# Substitutions in a minibinder against a Pedobacter DUF3887 protein

The target was a DUF3887 domain-containing protein from Pedobacter.

Target sequence: MRVSLFLLFISFSNVVFAQDKVAEKTIQKFLIDFNSAKYDDIYGTFSSGFKLKMTKEETTKYLSKIHDMIDGFKSAEFKFMQDRNFYYLFSCKDKNINADFLCSINLDGKFDYLTFKRIGGSGNPPIVGKLKQ

Starting binder sequence: SIKEIAEQAAENLLAFIQNGESPLFPFAFEGISDEEEIRFLEEQIEAVKRILREVPMSKKDRRKLERVLDFIEIVRKIRKRFQ

Here is the predicted structure of the unmutated complex.
């Protein structure tokens, strides 16, 4: 158990852990559906508002291109939440690749938004440092 | 400048590809606004297009960079929609 990480997130918002269980269920289903290339099922987990802004075709293209870059996701580690914006670290089946996943999940367990902010290996130089210079 | 950072990011993508790395998207957008992120993506798209026109590379590496470019364009479209 990563108690020290929980203490850091508790200091930012006590509501974080109550909402975590809904998000965890949604995230685990996302991993299963993504690994099985079931992009229609992932689209079905989008809220009505998200579906108005993302078509099924766009979702399939986005997720399939990510799937082409990796061999799938092994696990998802919750990092922190702020105002229902959830940050997860996804570990890929290739142990040298991971991804930063940002999403918003409503109280019904539907995605209001999702994106991959970074996908890369531990041996690659991080571009973040150059962006901040 | 955002343009200079985006140009460096595009060069890093080519370097990863040429070193036999997976066609990865190793960006973190911490510390920038949504508008700055969109500007960064737009500048990176142009920088990758320039590399594809001007830098010699193998047919295999060209195809990989083109697939990364397509992905960056999808990300840019999505970000603009949720701005």
């Amino acid at each position: 158990m990563r108690v020290s990480l929980f203490l850091l997130f508790i200091s930012f918002s006590n509501v974080v852990f109550a909402q975590d269980k809904v998000a965890e269920k949604t995230i685990q289903k996302f991993l299963i559906d993504f690994n099985s290339a079931k992009y229609d099922d992932i689209y079905g987990t989008f809220s009505s508002g998200f579906k108005l802004k993302m078509t099924k075709e766009e979702t399939t293209k986005y997720l399939s291109k990510i799937h082409d870059m990796i061999d799938g996701f092994k696990s998802a580690e919750f990092k922190f939440m702020q105002d229902r914006n959830f940050y997860y670290l996804f570990s890929c089946k290739d142990k040298n690749i991971n991804a930063d996943f940002l999403c918003s999940i409503n109280l019904d367990g539907k995605f209001d938004y999702l994106t991959f902010k970074r996908i890369g290996g531990s041996g690659n130089p991080p571009i973040v440092g150059k962006l901040k210079q | 400048s955002i343009k200079e950072i985006a140009e460096q990011a595009a060069e890093n993508l080519l370097a990863f590809i040429q070193n036999g790395e997976s066609p990865l998207f190793p960006f973190a957008f911490e510390g920038i606004s949504d508008e700055e992120e969109i500007r960064f993506l737009e500048e990176q798209i142009e920088a990758v297009k320039r590399i594809l026109r001007e830098v010699p590379m193998s047919k295999k590496d060209r195809r990989k960079l083109e697939r990364v470019l397509d992905f960056i364009e999808i990300v840019r479209k999505i970000r603009k929609r949720f701005q």

All structures and outcomes were computed rather than measured, so every effect on binding is a prediction.

Candidate 1. Ser22Lys replaced a binder loop serine that had no consistent contact with the target. The predicted outcome for engagement of the target was an improvement. Lys22 lay against target Met69 and formed a salt bridge with Asp71, suggesting that a longer, positive side chain reached a surface that serine could not. This became the running best.

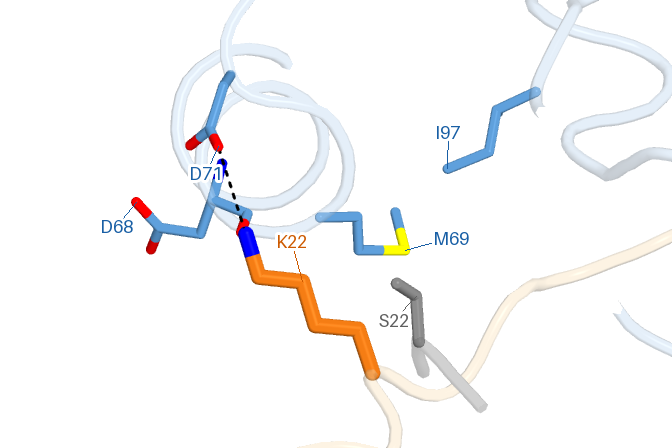
Ser22Lys, with the old side chain in gray, the new one in orange, and target Asp68, Met69, Asp71 and Ile97 in blue. Dashes in these pictures mark polar contacts in a single prediction; only those that persist from model to model count as bonds in the text.

Candidate 2. Leu24Ser/Arg79Leu changed a loop leucine that touched target Ile97 and Asn124, and a helix 3 arginine that hydrogen-bonded to target Thr115 and the Phe116 backbone. The pair was predicted to be a large setback and was dropped. The binder could not be placed reliably. Losing nonpolar contact and hydrogen bonds may have outweighed any relief of repulsion between Arg79 and target Lys117.

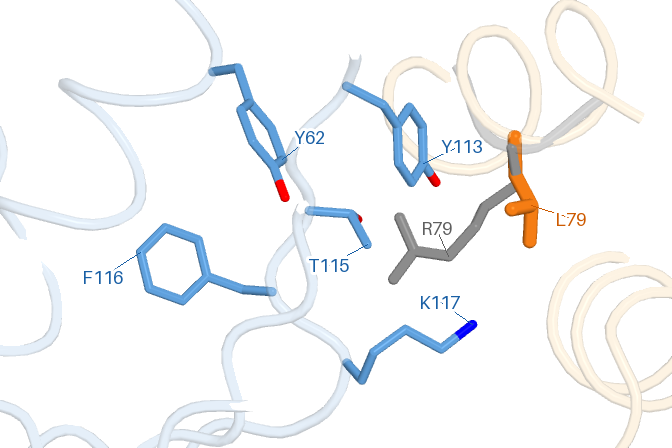
Arg79Leu laid onto the earlier design's pose, near target Thr115, Phe116 and Lys117.

Candidate 3. Leu24Phe/Ile74Phe changed the same loop leucine and a helix 3 isoleucine that rested on target Lys61 and Lys65. Predicted binding was greatly improved, making this the running best. In a shifted pose, Phe24 met target Met69, Ile97, Ile119 and Gly120, while Phe74 met target Glu58, Lys61 and Tyr62. Binder Phe27 gained target Ile66 and Phe116, and binder Asp34 formed a salt bridge with target Lys117. The larger rings probably filled the interface better, though neither was tested alone.

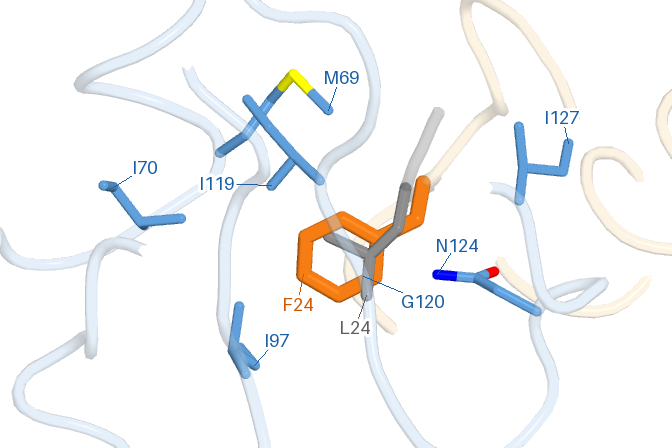
Leu24Phe among target Met69, Ile97, Ile119, Gly120 and Asn124.

Candidate 4. Phe27Leu replaced a loop ring that sat against target Ile66, Phe116, Lys117 and Ile119. The modeled outcome for engagement was a loss, so Phe27 stayed. Leu27 touched only target Lys117, adding a backbone hydrogen bond to it, and binder Asp34 lost its salt bridge to that lysine. Leucine seemed too small to span the hydrophobic patch.

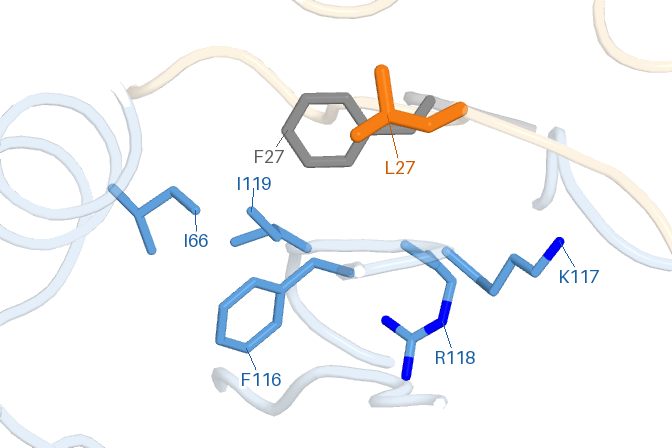
Phe27Leu beside target Ile66, Phe116, Lys117 and Ile119.

Candidate 5. Phe71Lys changed a helix 3 residue nestled against target Tyr62, Lys65 and Ile66. It was likely a major setback for predicted binding and was not kept. No dependable pose emerged. Lysine presumably removed aromatic packing while bringing a positive charge into a largely nonpolar site beside target Lys65.

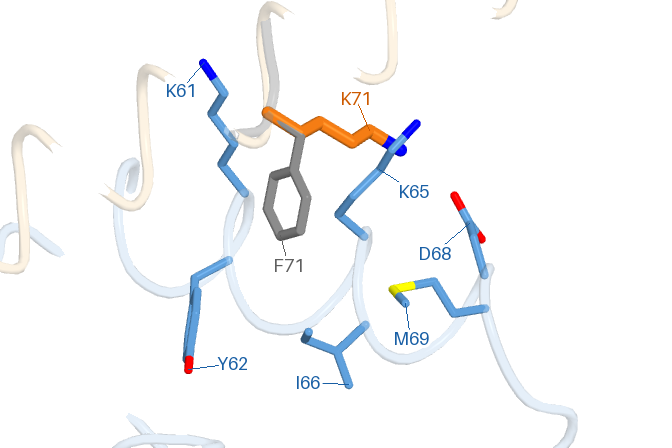
Phe71Lys laid onto the earlier design's pose, near target Tyr62, Lys65 and Ile66.

Candidate 6. Glu37Phe replaced a helix 2 glutamate that lay along target Lys117 and formed a salt bridge with it. Computed binding was severely impaired, and the running best stood. The placement of the binder was uncertain, but the result suggested that a hydrophobic ring could not stand in for the charge pair.

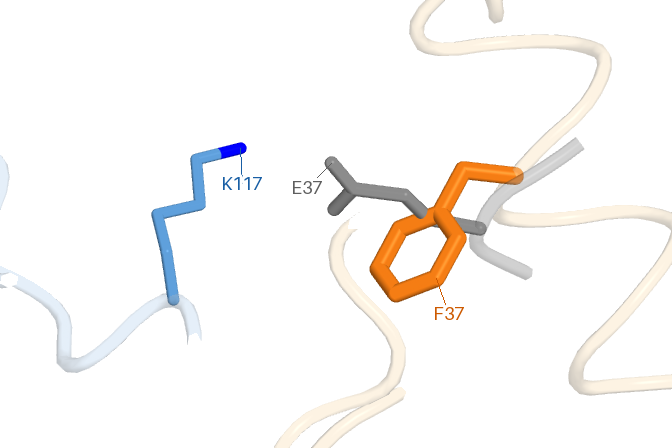
Glu37Phe with target Lys117.

Candidate 7. Phe74Glu/Arg79Trp altered the helix 3 ring that touched target Glu58, Lys61 and Tyr62, and the arginine bonded to target Thr115 and Phe116. The predicted outcome was a large loss, and neither substitution was retained. The model gave no trustworthy arrangement. Glutamate may have been repelled by target Glu58, and tryptophan probably could not reproduce the arginine's hydrogen bonds.

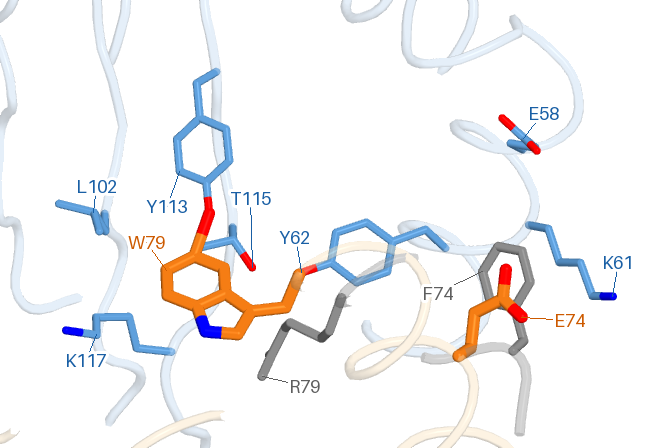
Phe74Glu/Arg79Trp with target Glu58, Lys61, Tyr62, Thr115 and Lys117.

Candidate 8. Phe25Asn/Asp34Gln changed a loop residue resting on target Met69 and a helix 2 aspartate paired with target Lys117 and Lys132. This was computed to be a large setback and was discarded. Asn25 touched target Ile119 and made a backbone hydrogen bond to it, while Gln34 found no lasting partner. Binder Phe24 traded target Met69 and Ile119 for Gly121, and binder Phe27 lost target Phe116. Both disturbed loop packing and missing salt bridges could have contributed.

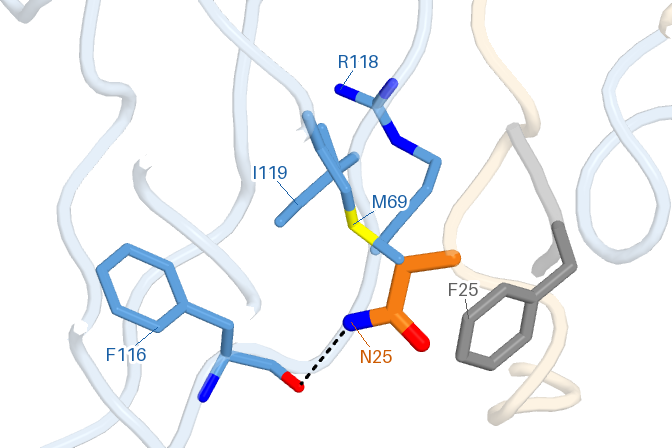
Phe25Asn near target Met69, Phe116, Arg118 and Ile119.

Candidate 9. Phe74Met/Arg81Asn replaced the ring over target Glu58, Lys61 and Tyr62, along with a helix 3 arginine that leaned on target Lys53, hydrogen-bonded to its backbone and paired with Glu58. Predicted binding was strongly impaired, leaving the running best unchanged. No reliable pose was found. Asparagine could not supply the salt bridge, and flexible methionine may have packed less well than the ring.

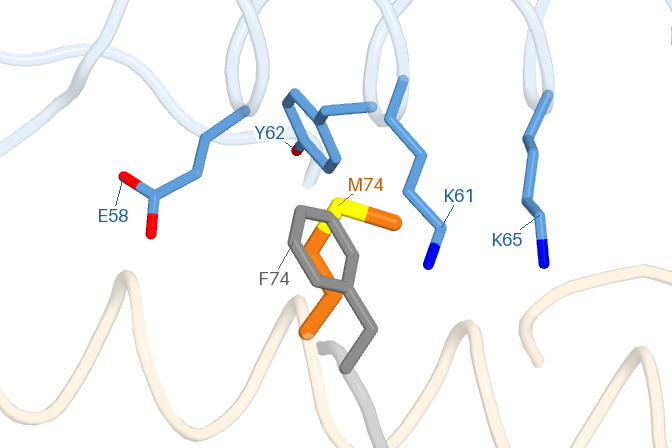
Phe74Met with target Glu58, Lys61, Tyr62 and Lys65.

Candidate 10. Lys22Tyr/Phe74Leu changed the loop lysine on target Met69 and the same helix 3 ring. The expected outcome for engagement was a large loss, and the pair was set aside. Tyr22 touched target Met69 and Ile97, while Leu74 kept target Lys61 and Tyr62 but not Glu58. Binder Ile78 and Phe82 gained target Tyr62 and Met54 respectively, but binder Phe27 lost target Ile66, Phe116 and Ile119. Closer seating of helix 3 may have come at the loop's expense.

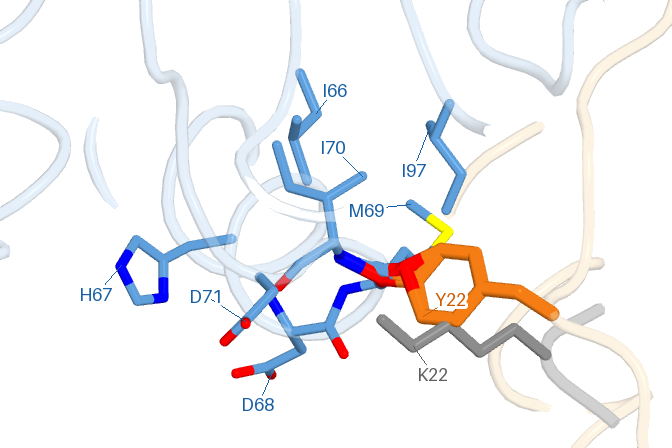
Lys22Tyr near target Asp68, Met69, Asp71 and Ile97.

Candidate 11. Arg67Asp/Ile78Leu, both in helix 3, changed an arginine with no persistent target contact and an isoleucine that touched target Met54. The pair was predicted to be an improvement and became the running best. Leu78 reached target Met54 and Tyr62, while Asp67 only grazed target Lys65. The pose shifted, bringing binder Asn12, Phe29 and Phe82 onto target Val128, Pro126 and Met54 respectively. Leucine's shape, a more favorable charge near target Lys65, or both may have helped.

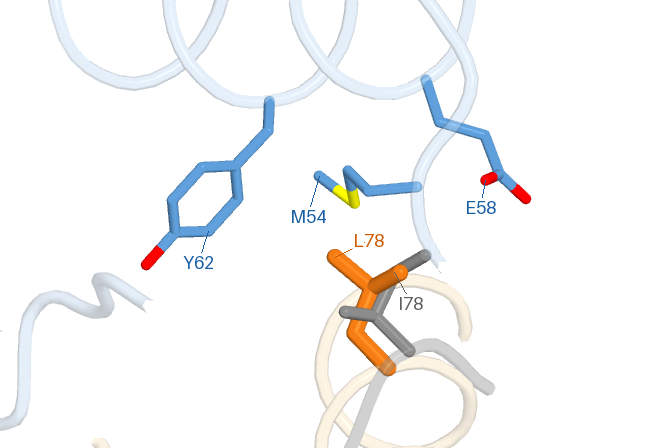
Ile78Leu beside target Met54, Glu58 and Tyr62.

Candidate 12. Phe25Gln/Ala28Glu changed the loop ring on target Met69 and a nearby alanine whose backbone hydrogen-bonded to that of target Lys117. Modeled binding was impaired, so neither was carried forward. Gln25 merely brushed target Ile119, and Glu28 held no regular contact. As the binder moved, its Phe24, Phe27 and Phe29 lost target Ile97, Ile119 and Pro126 respectively. The polar replacements probably loosened the loop's fit.

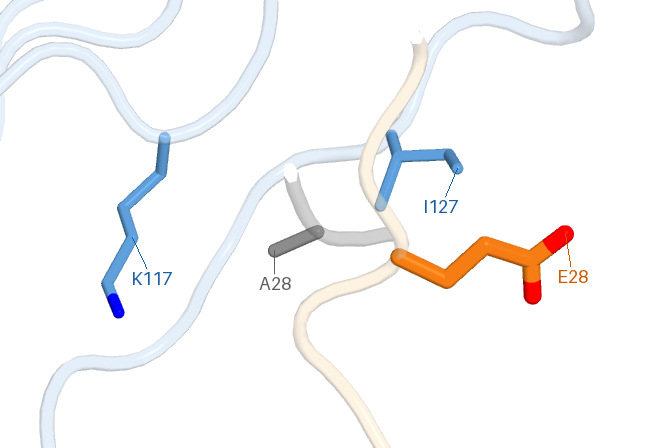
Ala28Glu with target Lys117 and Ile127.

Candidate 13. Phe74Arg/Arg81Glu replaced the ring on target Glu58, Lys61 and Tyr62, and the arginine that engaged target Glu58 and the Lys53 backbone. The computed outcome was a heavy loss, and the running best stood. The complex could not be modeled with confidence. Charge mismatch was a plausible cause, since the earlier pose would put Arg74 near target Lys61 and Glu81 near target Glu58.

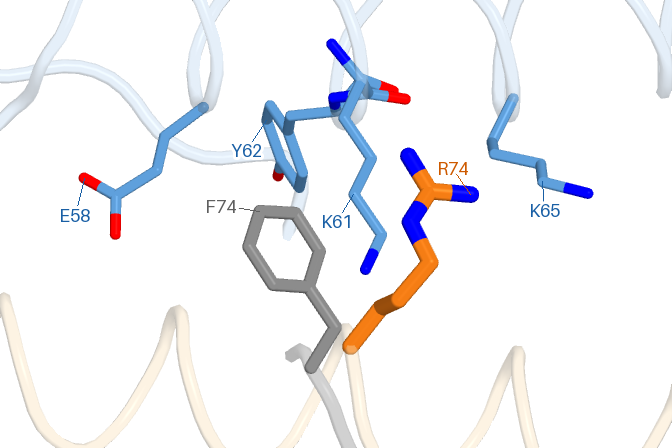
Phe74Arg laid onto the earlier design's pose, near target Glu58, Lys61, Tyr62 and Lys65.

Candidate 14. Ile5Leu/Phe82Tyr changed a helix 1 residue on target Pro126 and a helix 3 ring set among target Phe50, Lys53, Met54 and Tyr113. The pair was predicted to be a large setback and was dropped. Leu5 scarcely reached target Pro125, and Tyr82 kept the ring's partners except Met54. In the shifted pose, binder Asn12 and Phe29 lost target Val128 and Pro126. Even these conservative changes seemed enough to disturb the fit.

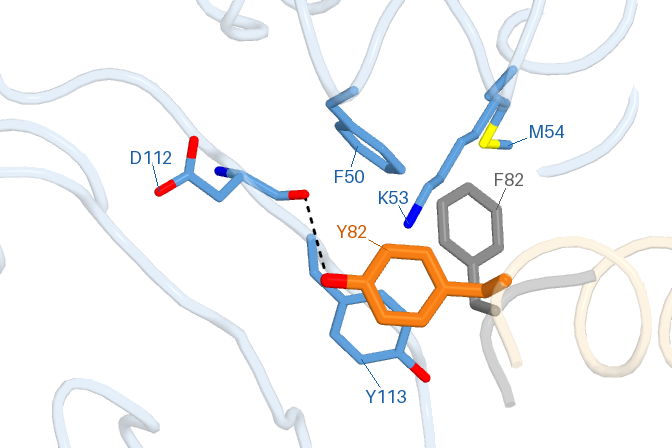
Phe82Tyr among target Phe50, Lys53, Met54 and Tyr113.

Candidate 15. Phe82Tyr alone changed the ring that touched target Phe50, Lys53, Met54 and Tyr113. Predicted binding was impaired, and Phe82 stayed. The pose again shifted, and the same contacts with target Met54, Val128 and Pro126 disappeared. Binder Phe24 traded target Ile97 for Arg118, and binder Phe25 gained a backbone hydrogen bond with target Ile119. The hydroxyl probably suited the mostly nonpolar pocket poorly. The milder loss suggested that Ile5Leu had added its own cost in candidate 14.

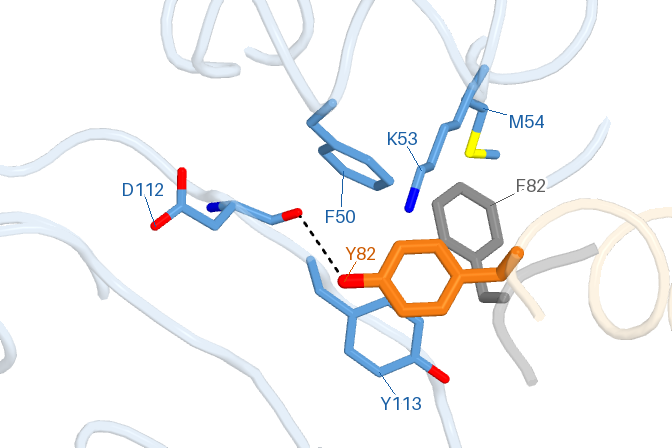
Phe82Tyr with target Phe50, Lys53, Met54, Asp112 and Tyr113.

Candidate 16. Gln8Ile/Glu37Lys changed a helix 1 glutamine that lightly touched target Val128 and the glutamate paired with target Lys117. The predicted outcome for engagement was a large loss, and the pair was not kept. Ile8 and Lys37 only skimmed target Ile127 and Lys117 respectively. The pose moved, binder Phe24 and Phe29 lost target Ile97 and Pro126, and binder Asp34 lost its salt bridge. Charge reversal beside target Lys117 was a likely contributor, consistent with candidate 6, although it was not isolated.

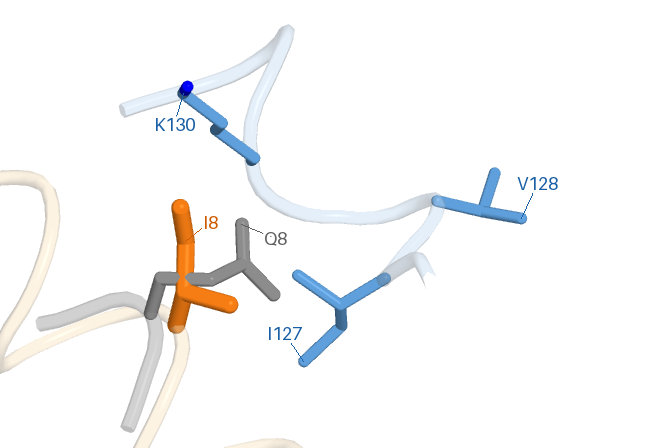
Gln8Ile near target Ile127, Val128 and Lys130.

The best design overall was candidate 11, which carried Ser22Lys/Leu24Phe/Arg67Asp/Ile74Phe/Ile78Leu. It ranked far above the start in predicted binding, and its interface was modeled with confidence.

Final binder sequence: SIKEIAEQAAENLLAFIQNGEKPFFPFAFEGISDEEEIRFLEEQIEAVKRILREVPMSKKDRRKLEDVLDFIEFVRKLRKRFQ

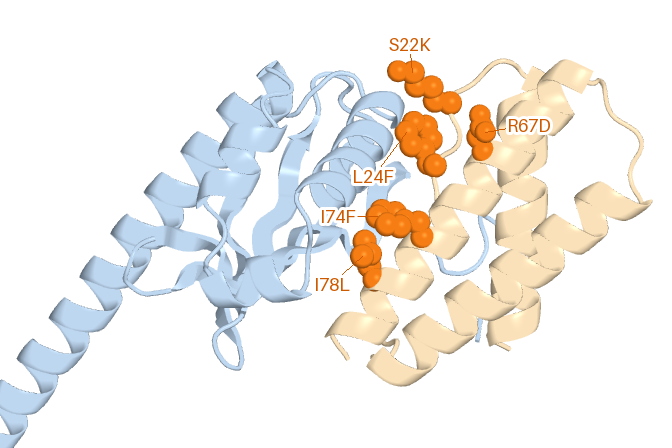
The whole final complex, with the target in pale blue, the binder in pale orange and side chains that differ from the start as orange spheres.

The predictions favored hydrophobic packing from both helix 3 and the binder's loop. On the helix, Phe71, Phe74 and Leu78 surrounded target Tyr62, and Phe82 fitted among target Phe50, Met54 and Tyr113. In the loop, phenylalanines at 24, 25 and 27 covered target Met69, Ile97, Phe116 and Ile119, while binder Ile5 and Phe29 met target Pro126.

The favored polar residues were acids at binder 34 and 37 facing target Lys117, Arg79 bonding to target Thr115 and the Phe116 backbone, and Lys77 and Arg81 pairing with target Glu58. Binder Lys22 finished on target Met69, hydrogen-bonded to the Asp68 backbone.

Single substitutions argued against leucine at binder 27, phenylalanine at 37, lysine at 71 and tyrosine at 82. With less certainty about individual positions, since these changes came in pairs, the predictions also favored keeping Ile5, Phe74, Arg79 and Arg81, and avoiding polar residues at 24 and 25 or a positive charge at 37.